Biochemist: The target is an OmpA-like domain-containing protein from Burkholderia: MPGWDFDVRFDKDSSNLSIAELAKLSAWSTDMHNRFSIIDLVSVVGLAEPTEKDPKALAQQRATNVKAALDQFSIRGERNSVIARIYKLPFPASEFDDTGRRVEITFGPGCPNHCCPNLNPIPKTP

The starting design is a 93-residue minibinder: MKISSNEDVEKWVDKLVKKVKKGKLSYKKVKKEIKEIVANVSEKEFERILDAFSWKMSKEIAKEEDEEILSELYSLIWFARRAFKKAFKEKLQ

In silico complex, binder last:
């Protein structure tokens, strides 16, 4: 089930968006546009393993590259956050993933006129 | 814990965010609460709860300005969404 988030994976020591990852990101972006007309938040968290070369800079470059791709796919929120961090076990993701070589995207849809009378956003037609 | 409405989800998220701001969030407890929440829900109820959680978390993230709090909120929503999915999948087995 596609969710309101997406993880982009990278090879060791690389910030290059592979064709396969870019295709998955494009499909996810299309799905978000089909489901939601308003985007309040786009959060991009770049990660790198401590054992990668210059891991803070690598995490930042990964986040920057993914943000640029999201911009090309018109995934922009009223608030956009781009941060980078070095992945640290055991906090909090270790049981759910195989590497800290990724970018985590969180998508926050909005409501018309910033008025959300309930917790459910108003999606576009399926 | 029993979640039967979107209001219940909102109240639960409010408690989690309060713990994040106080530096008292326990991921072990969050995981336990998530397992309790999904124990007896249908797939439709699960999807509604997960969406309501994600929605409320996205609103809290959007209004937060403190970078340390933001980093923890990002970690919480990422962890919780996966914990929800894993717990529901395990229930089906």
């Amino acid at each position: 089930m596609p969710g309101w988030d997406f993880d982009v994976r990278f090879d060791k020591d690389s910030s290059n968006l592979s064709i396969a990852e870019l295709a998955k990101l494009s499909a996810w972006s299309t799905d978000m546009h089909n489901r939601f007309s308003i985007i309040d938040l786009v959060s991009v968290v770049g990660l790198a393993e401590p054992t990668e070369k210059d891991p803070k800079a690598l995490a930042q470059q990964r986040a920057t590259n993914v943000k640029a791709a999201l911009d090309q796919f018109s995934i922009r929120g009223e608030r956009n956050s781009v941060i980078a961090r070095i992945y640290k076990l055991p906090f909090p993701a270790s049981e759910f993933d195989d590497t800290g070589r990724r970018v985590e995207i969180t998508f926050g849809p909005g409501c018309p006129n910033h008025c959300c009378p309930n917790l459910n956003p108003i999606p576009k037609t399926p | 814990m029993k979640i039967s409405s979107n209001e219940d989800v909102e109240k639960w998220v409010d408690k989690l965010v309060k713990k994040v701001k106080k530096g008292k969030l326990s991921y072990k407890k969050v995981k336990k609460e998530i397992k309790e929440i999904v124990a007896n829900v249908s797939e439709k109820e699960f999807e509604r709860i997960l969406d309501a959680f994600s929605w409320k978390m996205s609103k809290e993230i959007a209004k937060e300005e403190d970078e340390e709090i933001l980093s923890e909120l990002y970690s919480l929503i990422w962890f919780a969404r996966r914990a929800f999915k894993k717990a529901f999948k395990e229930k089906l087995q």

Where do they meet?

Structural biologist: Every structure and binding outcome here comes from prediction, with nothing measured. Binder helices 3 and 4 lie across the target's strands and neighbouring loops. There the target offers a hydrophobic patch around Trp4, Cys116, Leu119 and Pro121, an acidic cluster of Asp5, Asp7 and Glu104 near Phe96, and a strand surface bearing Leu41, Arg79, Ile83 and Arg85.

Biochemist: Call the best design so far the parent. How does the binder fare with Trp55→Phe in helix 3 and Tyr74→Ile in helix 4?

Structural biologist: This variant is expected to enhance affinity and becomes the parent. Phe55 stays on the target's hydrophobic patch, trading Cys111 for Pro109. Ile74 keeps target Val45 but gives up Ser43, Ile83 and a hydrogen bond to Ser81. Binder Trp78 also changes its packing, so the source of the gain is unclear.

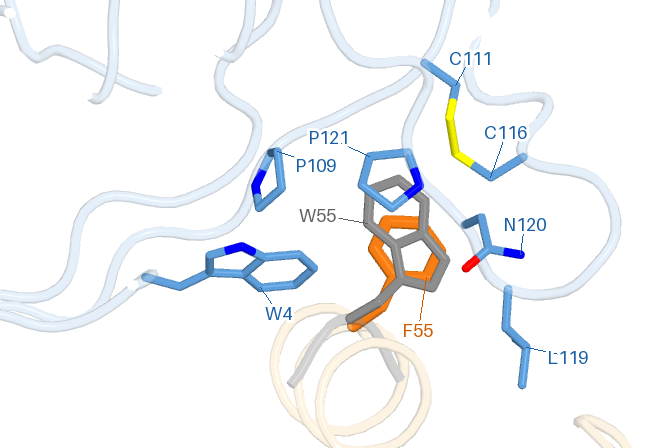
Trp55→Phe is shown near target Trp4, Pro109 and Leu119, with the old side chain gray, the new one orange and target residues blue. Throughout, dashed lines are the polar contacts of just the one model drawn; a bond that most other predictions lack is treated as absent in the text.

Biochemist: What about Phe55→Trp with Ser58→Tyr, both in helix 3?

Structural biologist: A large predicted loss, with no reliable placement of the binder. Ser58 only grazes target Leu41 and Gly108. Since the starting design accommodates Trp55, the likelier problem is a tyrosine too bulky for that gap.

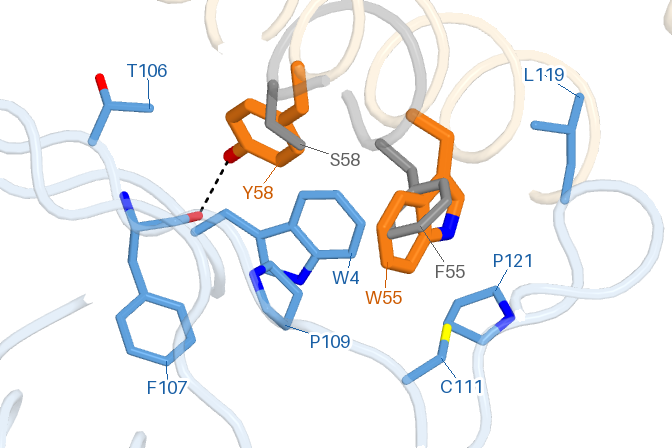
Phe55→Trp and Ser58→Tyr are shown with target Trp4, Thr106 and Pro109.

Biochemist: And Ile61→Leu in helix 3 with Arg81→Trp in helix 4?

Structural biologist: They are expected to reduce affinity sharply. In the parent, Ile61 rests on target Leu41 and Arg81 pairs with target Asp5. Tryptophan cannot form that salt bridge, though the new complex is too uncertain to interpret.

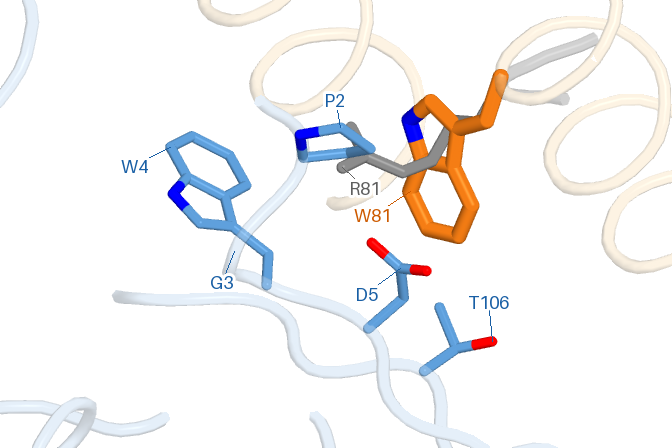
Arg81→Trp appears beside target Trp4, Asp5 and Thr106.

Biochemist: Suppose Ser58→Tyr comes with Asn6→Met in helix 1?

Structural biologist: Again the predicted loss is large, and the binding mode unresolved. Methionine cannot replace Asn6's hydrogen bond to the backbone of target Asn118. Tyr58 is common to two poor variants, which adds suspicion without isolating it.

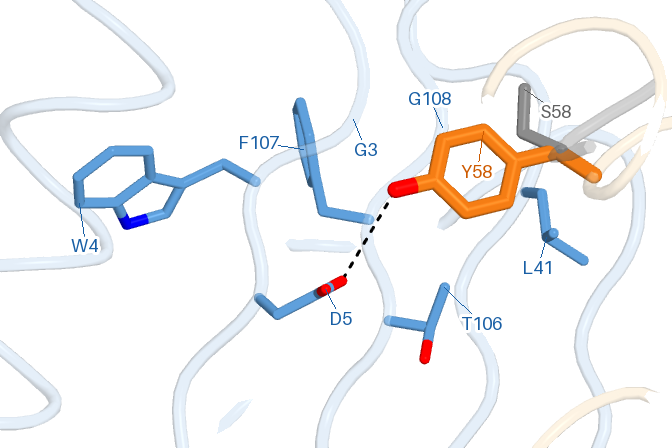
Ser58→Tyr is drawn with target Leu41, Thr106 and Gly108.

Biochemist: How about Ala62→Asp in helix 3, plus Ser75→Trp and Ile77→Leu in helix 4?

Structural biologist: Expected affinity falls steeply, and no dependable complex emerges. The parent's Ala62 backbone hydrogen-bonds to target Arg79, its Ser75 to target Arg85, and its Ile77 touches target Thr106. Added charge or bulk could disrupt that fit.

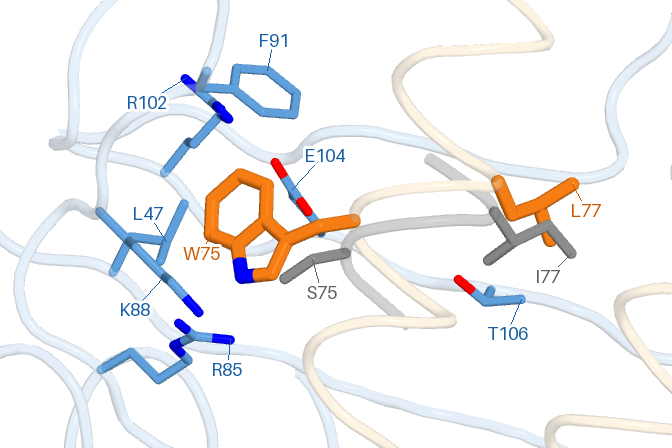
Ser75→Trp and Ile77→Leu are shown with target Arg85, Phe91 and Thr106.

Biochemist: What do Asp51→Tyr and Ser54→Met do in helix 3?

Structural biologist: They give a predicted loss. Both original residues lie against target Trp4. Tyr51 adds target Pro109 and Pro121, but Met54 leaves Trp4 and the binder shifts, pulling its Phe55 off target Trp4 and Cys116. The new packing seems not to repay what it displaces.

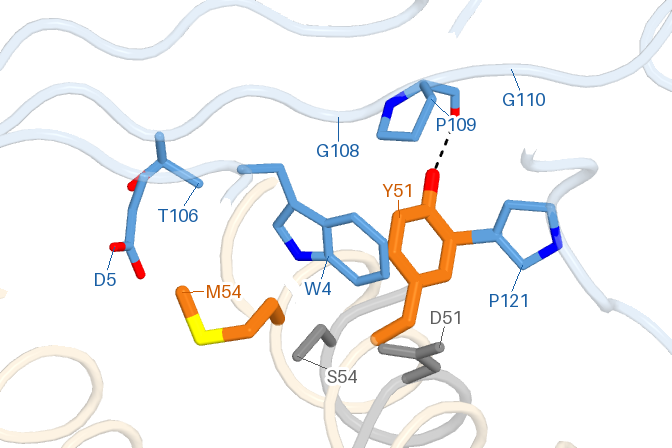
Asp51→Tyr and Ser54→Met appear with target Trp4, Pro109 and Pro121.

Biochemist: And Asn6→Phe with Trp78→Lys in helix 4?

Structural biologist: A large loss is predicted. The edits remove Asn6's hydrogen-bonding amide and the Trp78 ring, which covers the target's acidic cluster and hydrogen-bonds to its Thr106. Lysine's charge looks suitable, but without a trustworthy structure the result stays unexplained.

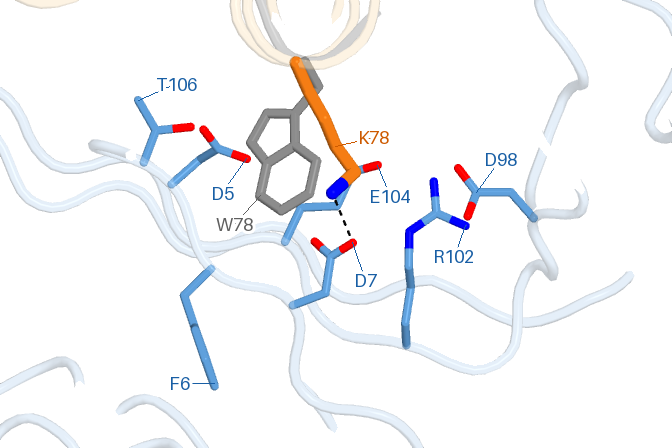
Trp78→Lys is shown among target Asp5, Asp7 and Glu104.

Biochemist: What about Ser71→Ala and Trp78→Arg, both in helix 4?

Structural biologist: A predicted gain, and both carry forward. Arg78 forms salt bridges with target Asp7 and Glu104, despite the like charge of target Arg102 nearby. Its broad guanidinium group may span these acids better than lysine could. Ala71 also settles against target Arg85, which serine only brushes, so either edit may contribute.

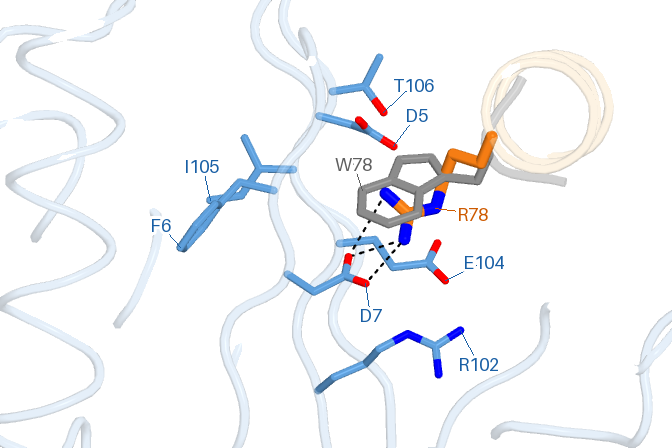
Trp78→Arg is shown among target Asp7, Arg102 and Glu104.

Biochemist: How do Tyr27→Glu in helix 2 and Asp51→Gly compare?

Structural biologist: They are expected to reduce affinity. Glu27 reaches target Phe91 where tyrosine has no stable partner, and position 51 stays marginal, but binder Phe55 loses target Pro121 and binder Ala62 loses target Leu41. Glycine may loosen helix 3.

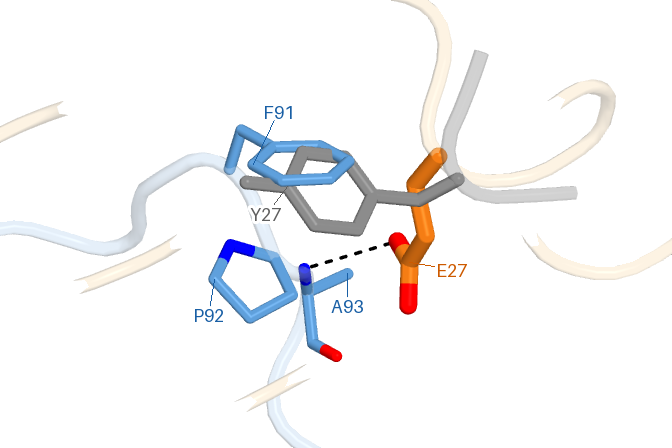
Tyr27→Glu appears near target Phe91, Pro92 and Ala93.

Biochemist: Take Phe46→Val and Phe55→Leu in helix 3, with Lys86→Glu in helix 4.

Structural biologist: That brings a large predicted loss. Leu55 keeps target Cys116 and Leu119 but loses Trp4 and Pro121. Glu86 turns a salt bridge with target Glu95 into a like-charge approach and leaves target Phe96. Both plausibly hurt, while position 46 hardly meets the target.

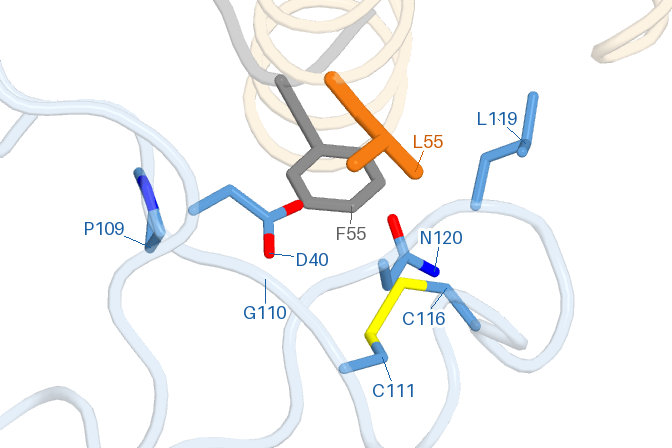
Phe55→Leu is drawn with target Pro109, Cys116 and Leu119.

Biochemist: And Arg78→Met with Arg82→Lys, along helix 4?

Structural biologist: They are expected to reduce affinity greatly, leaving the binder's position uncertain. Both parent arginines pair with target Asp7. Methionine removes one charge and lysine offers fewer hydrogen-bonding directions, probably a poorer match for the acidic cluster.

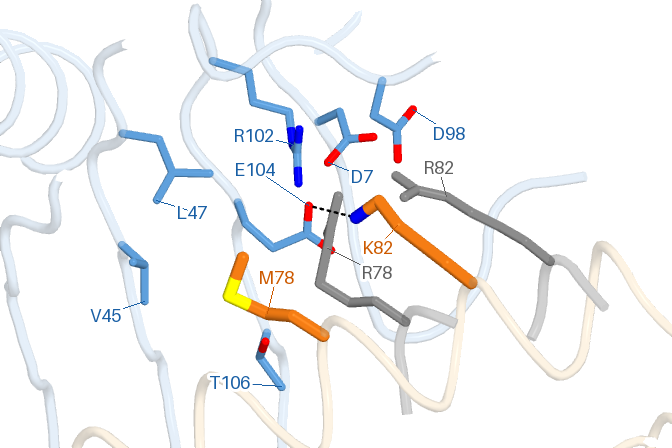
Arg78→Met and Arg82→Lys appear with target Asp7, Arg102 and Glu104.

Biochemist: What of Asp51→Asn and Ser58→Thr, with Leu70→Met in helix 4?

Structural biologist: Together they are expected to enhance affinity, making a new parent. Asn51 gains a hydrogen bond to target Asn120. Thr58, just a methyl larger, closes onto target Leu41 and Gly108. Flexible Met70 keeps leucine's contact with target Ile83 and adds Arg79 and Ser81. Any of these could help.

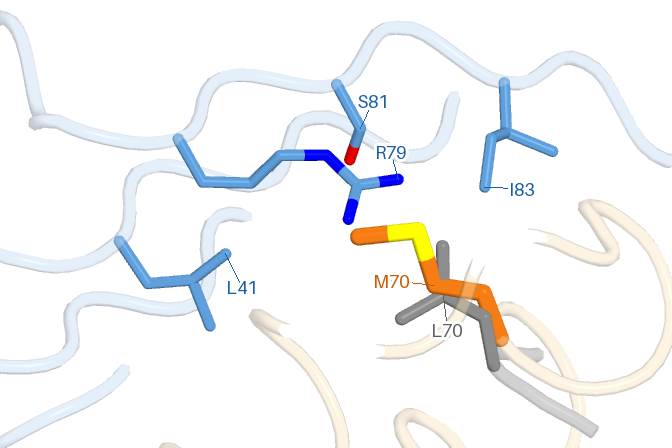
Leu70→Met is shown with target Arg79, Ser81 and Ile83.

Biochemist: What happens with Lys28→Arg and Lys31→Arg in helix 2?

Structural biologist: Predicted affinity is about unchanged, so the parent stays. Arg28 newly reaches target Phe91 and the Pro92 backbone, and Arg31 preserves the salt bridge to target Glu95. Binder Arg82 loses target Asp7, perhaps offsetting the additions.

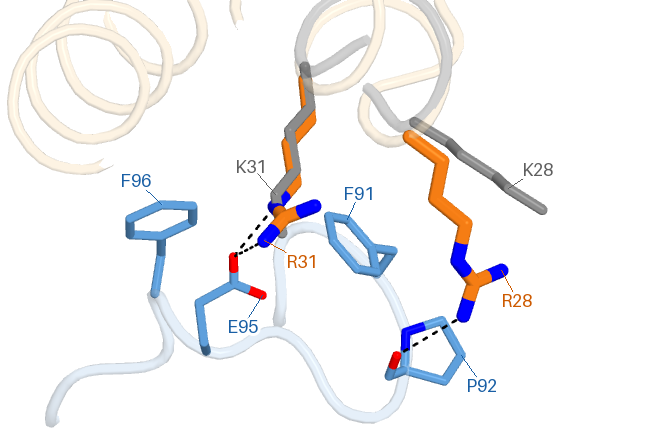
Lys28→Arg and Lys31→Arg appear beside target Phe91, Pro92 and Glu95.

Biochemist: And Glu72→Asp with Ile77→Phe in helix 4?

Structural biologist: This variant is a predicted gain and replaces the parent. Ile77 has no lasting target contact by this stage, whereas the larger Phe77 reaches target Trp4 and Thr106. Asp72 retains the salt bridge to target Arg85, and binder Glu68 joins it. Together these apparently outweigh lost packing around target Leu119.

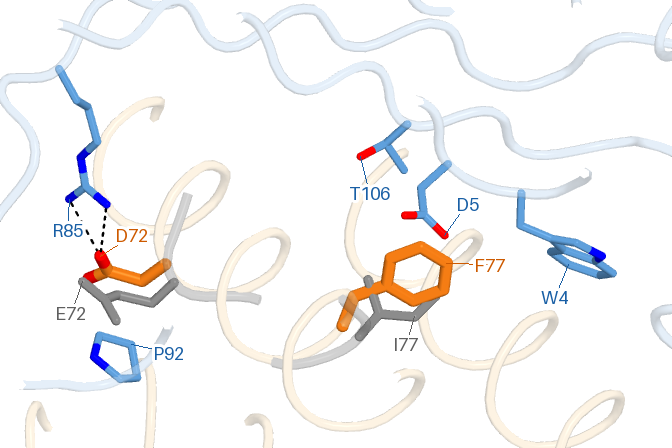
Ile77→Phe and Glu72→Asp are drawn with target Trp4, Arg85 and Thr106.

Biochemist: How about Ala62→Asp, Arg82→Ala and the loop edit Glu64→Tyr?

Structural biologist: The predicted loss is large. Positions 62 and 64 keep their backbone hydrogen bonds to target Arg79, and Asp62 adds a salt bridge there. But Ala82 abandons target Asp5, Asp7 and Phe96, and the binder shifts. Losing that arginine is a plausible cause.

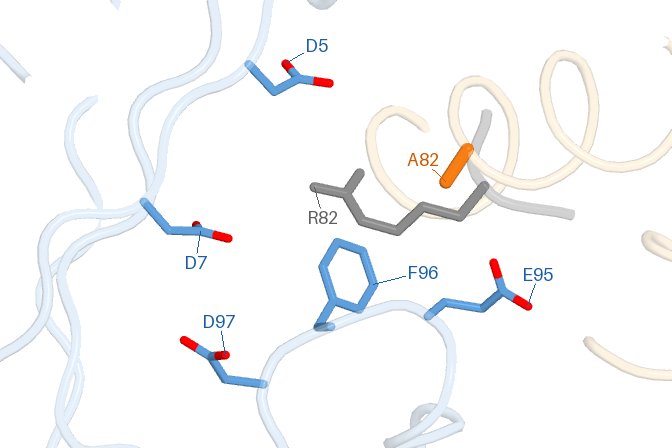
Arg82→Ala is shown with target Asp5, Asp7 and Phe96.

Biochemist: What follows from Lys31→Leu in helix 2 and Lys59→Arg in helix 3?

Structural biologist: No appreciable change is expected, and neither is kept. Salt bridges to target Glu95 and Asp40 disappear, while Leu31 finds target Phe96 and Arg59 skims target His114. Those bridges may matter little, or new packing may compensate.

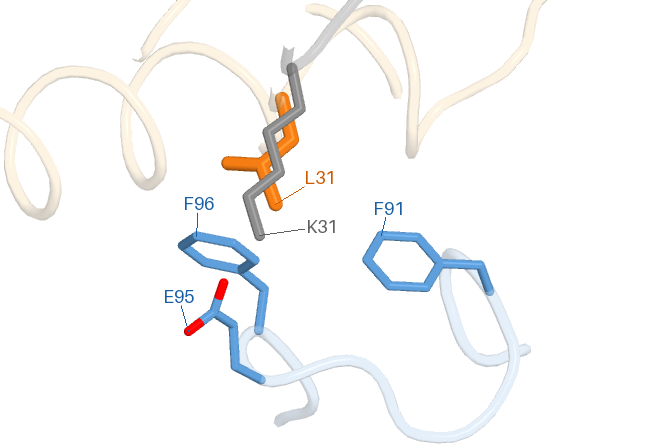
Lys31→Leu appears near target Phe91, Glu95 and Phe96.

Biochemist: And Glu47→Asp in helix 3 with Arg82→Phe?

Structural biologist: The pair is expected to reduce affinity. Position 47 remains peripheral. Phe82 lies against target Glu95 and Phe96 but forfeits the bridges to Asp5 and Asp7, suggesting that packing alone cannot replace arginine here.

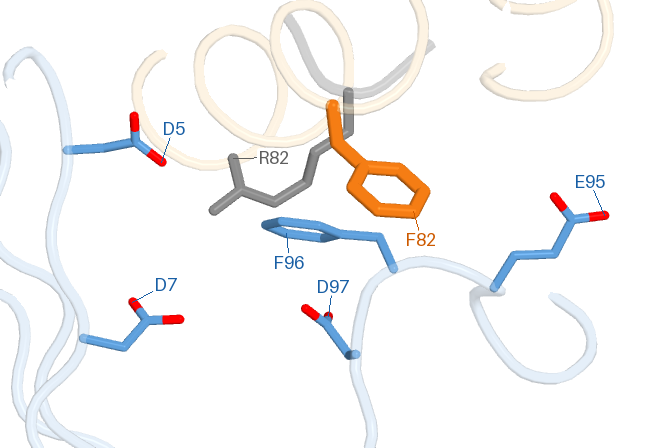
Arg82→Phe is drawn with target Asp5, Asp7, Glu95 and Phe96.

Biochemist: What about Phe55→Tyr with Ser75→Ala?

Structural biologist: The prediction is essentially level, so the parent stands. Tyr55 keeps target Trp4 and Cys116, exchanging Cys111 for Leu119 and Pro121. Ala75 sheds only glancing contacts with target Arg85 and Pro92. Either ring appears acceptable at binder position 55.

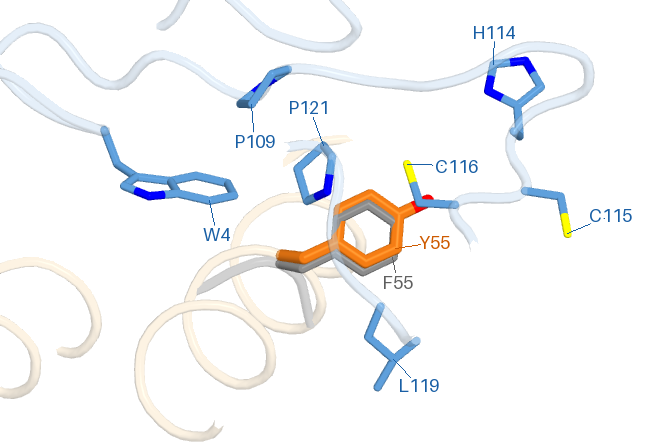
Phe55→Tyr is shown with target Trp4, Cys116, Leu119 and Pro121.

Biochemist: Which design comes out best overall?

Structural biologist: The one carrying Asp51→Asn, Trp55→Phe, Ser58→Thr, Leu70→Met, Ser71→Ala, Glu72→Asp, Tyr74→Ile, Ile77→Phe and Trp78→Arg. It has a confidently modelled interface and a large predicted gain over the start. Its sequence is: MKISSNEDVEKWVDKLVKKVKKGKLSYKKVKKEIKEIVANVSEKEFERILNAFSFKMTKEIAKEEDEEIMADLISLFRFARRAFKKAFKEKLQ

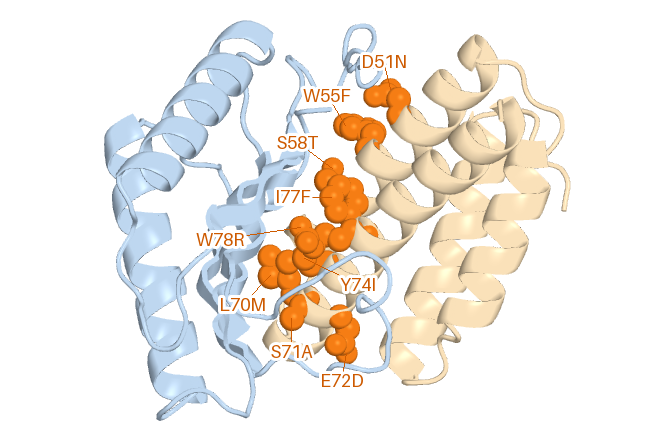
The final complex is shown with the target pale blue, the binder pale orange and side chains that differ from the start as orange spheres.

Biochemist: So what does this target want from a binder?

Structural biologist: The edits come in groups, so individual preferences are inferences. The predictions favor arginines at binder positions 78, 81 and 82, facing the target's acidic cluster. Around target Trp4 they favor phenylalanine or tyrosine at binder position 55, phenylalanine at 77 and a compact threonine at 58. Along the target strand from Arg79 to Arg85, they favor binder Met70, a small Ala71 and acids at 68 and 72.

They disfavor variants that strip those arginines, put tyrosine at 58 or aspartate at 62, replace the ring at 55 with leucine, introduce glycine at 51, or point an acid at target Glu95. Extra contacts seem to help only while the aromatic packing and the salt bridges to the acidic cluster stay in place.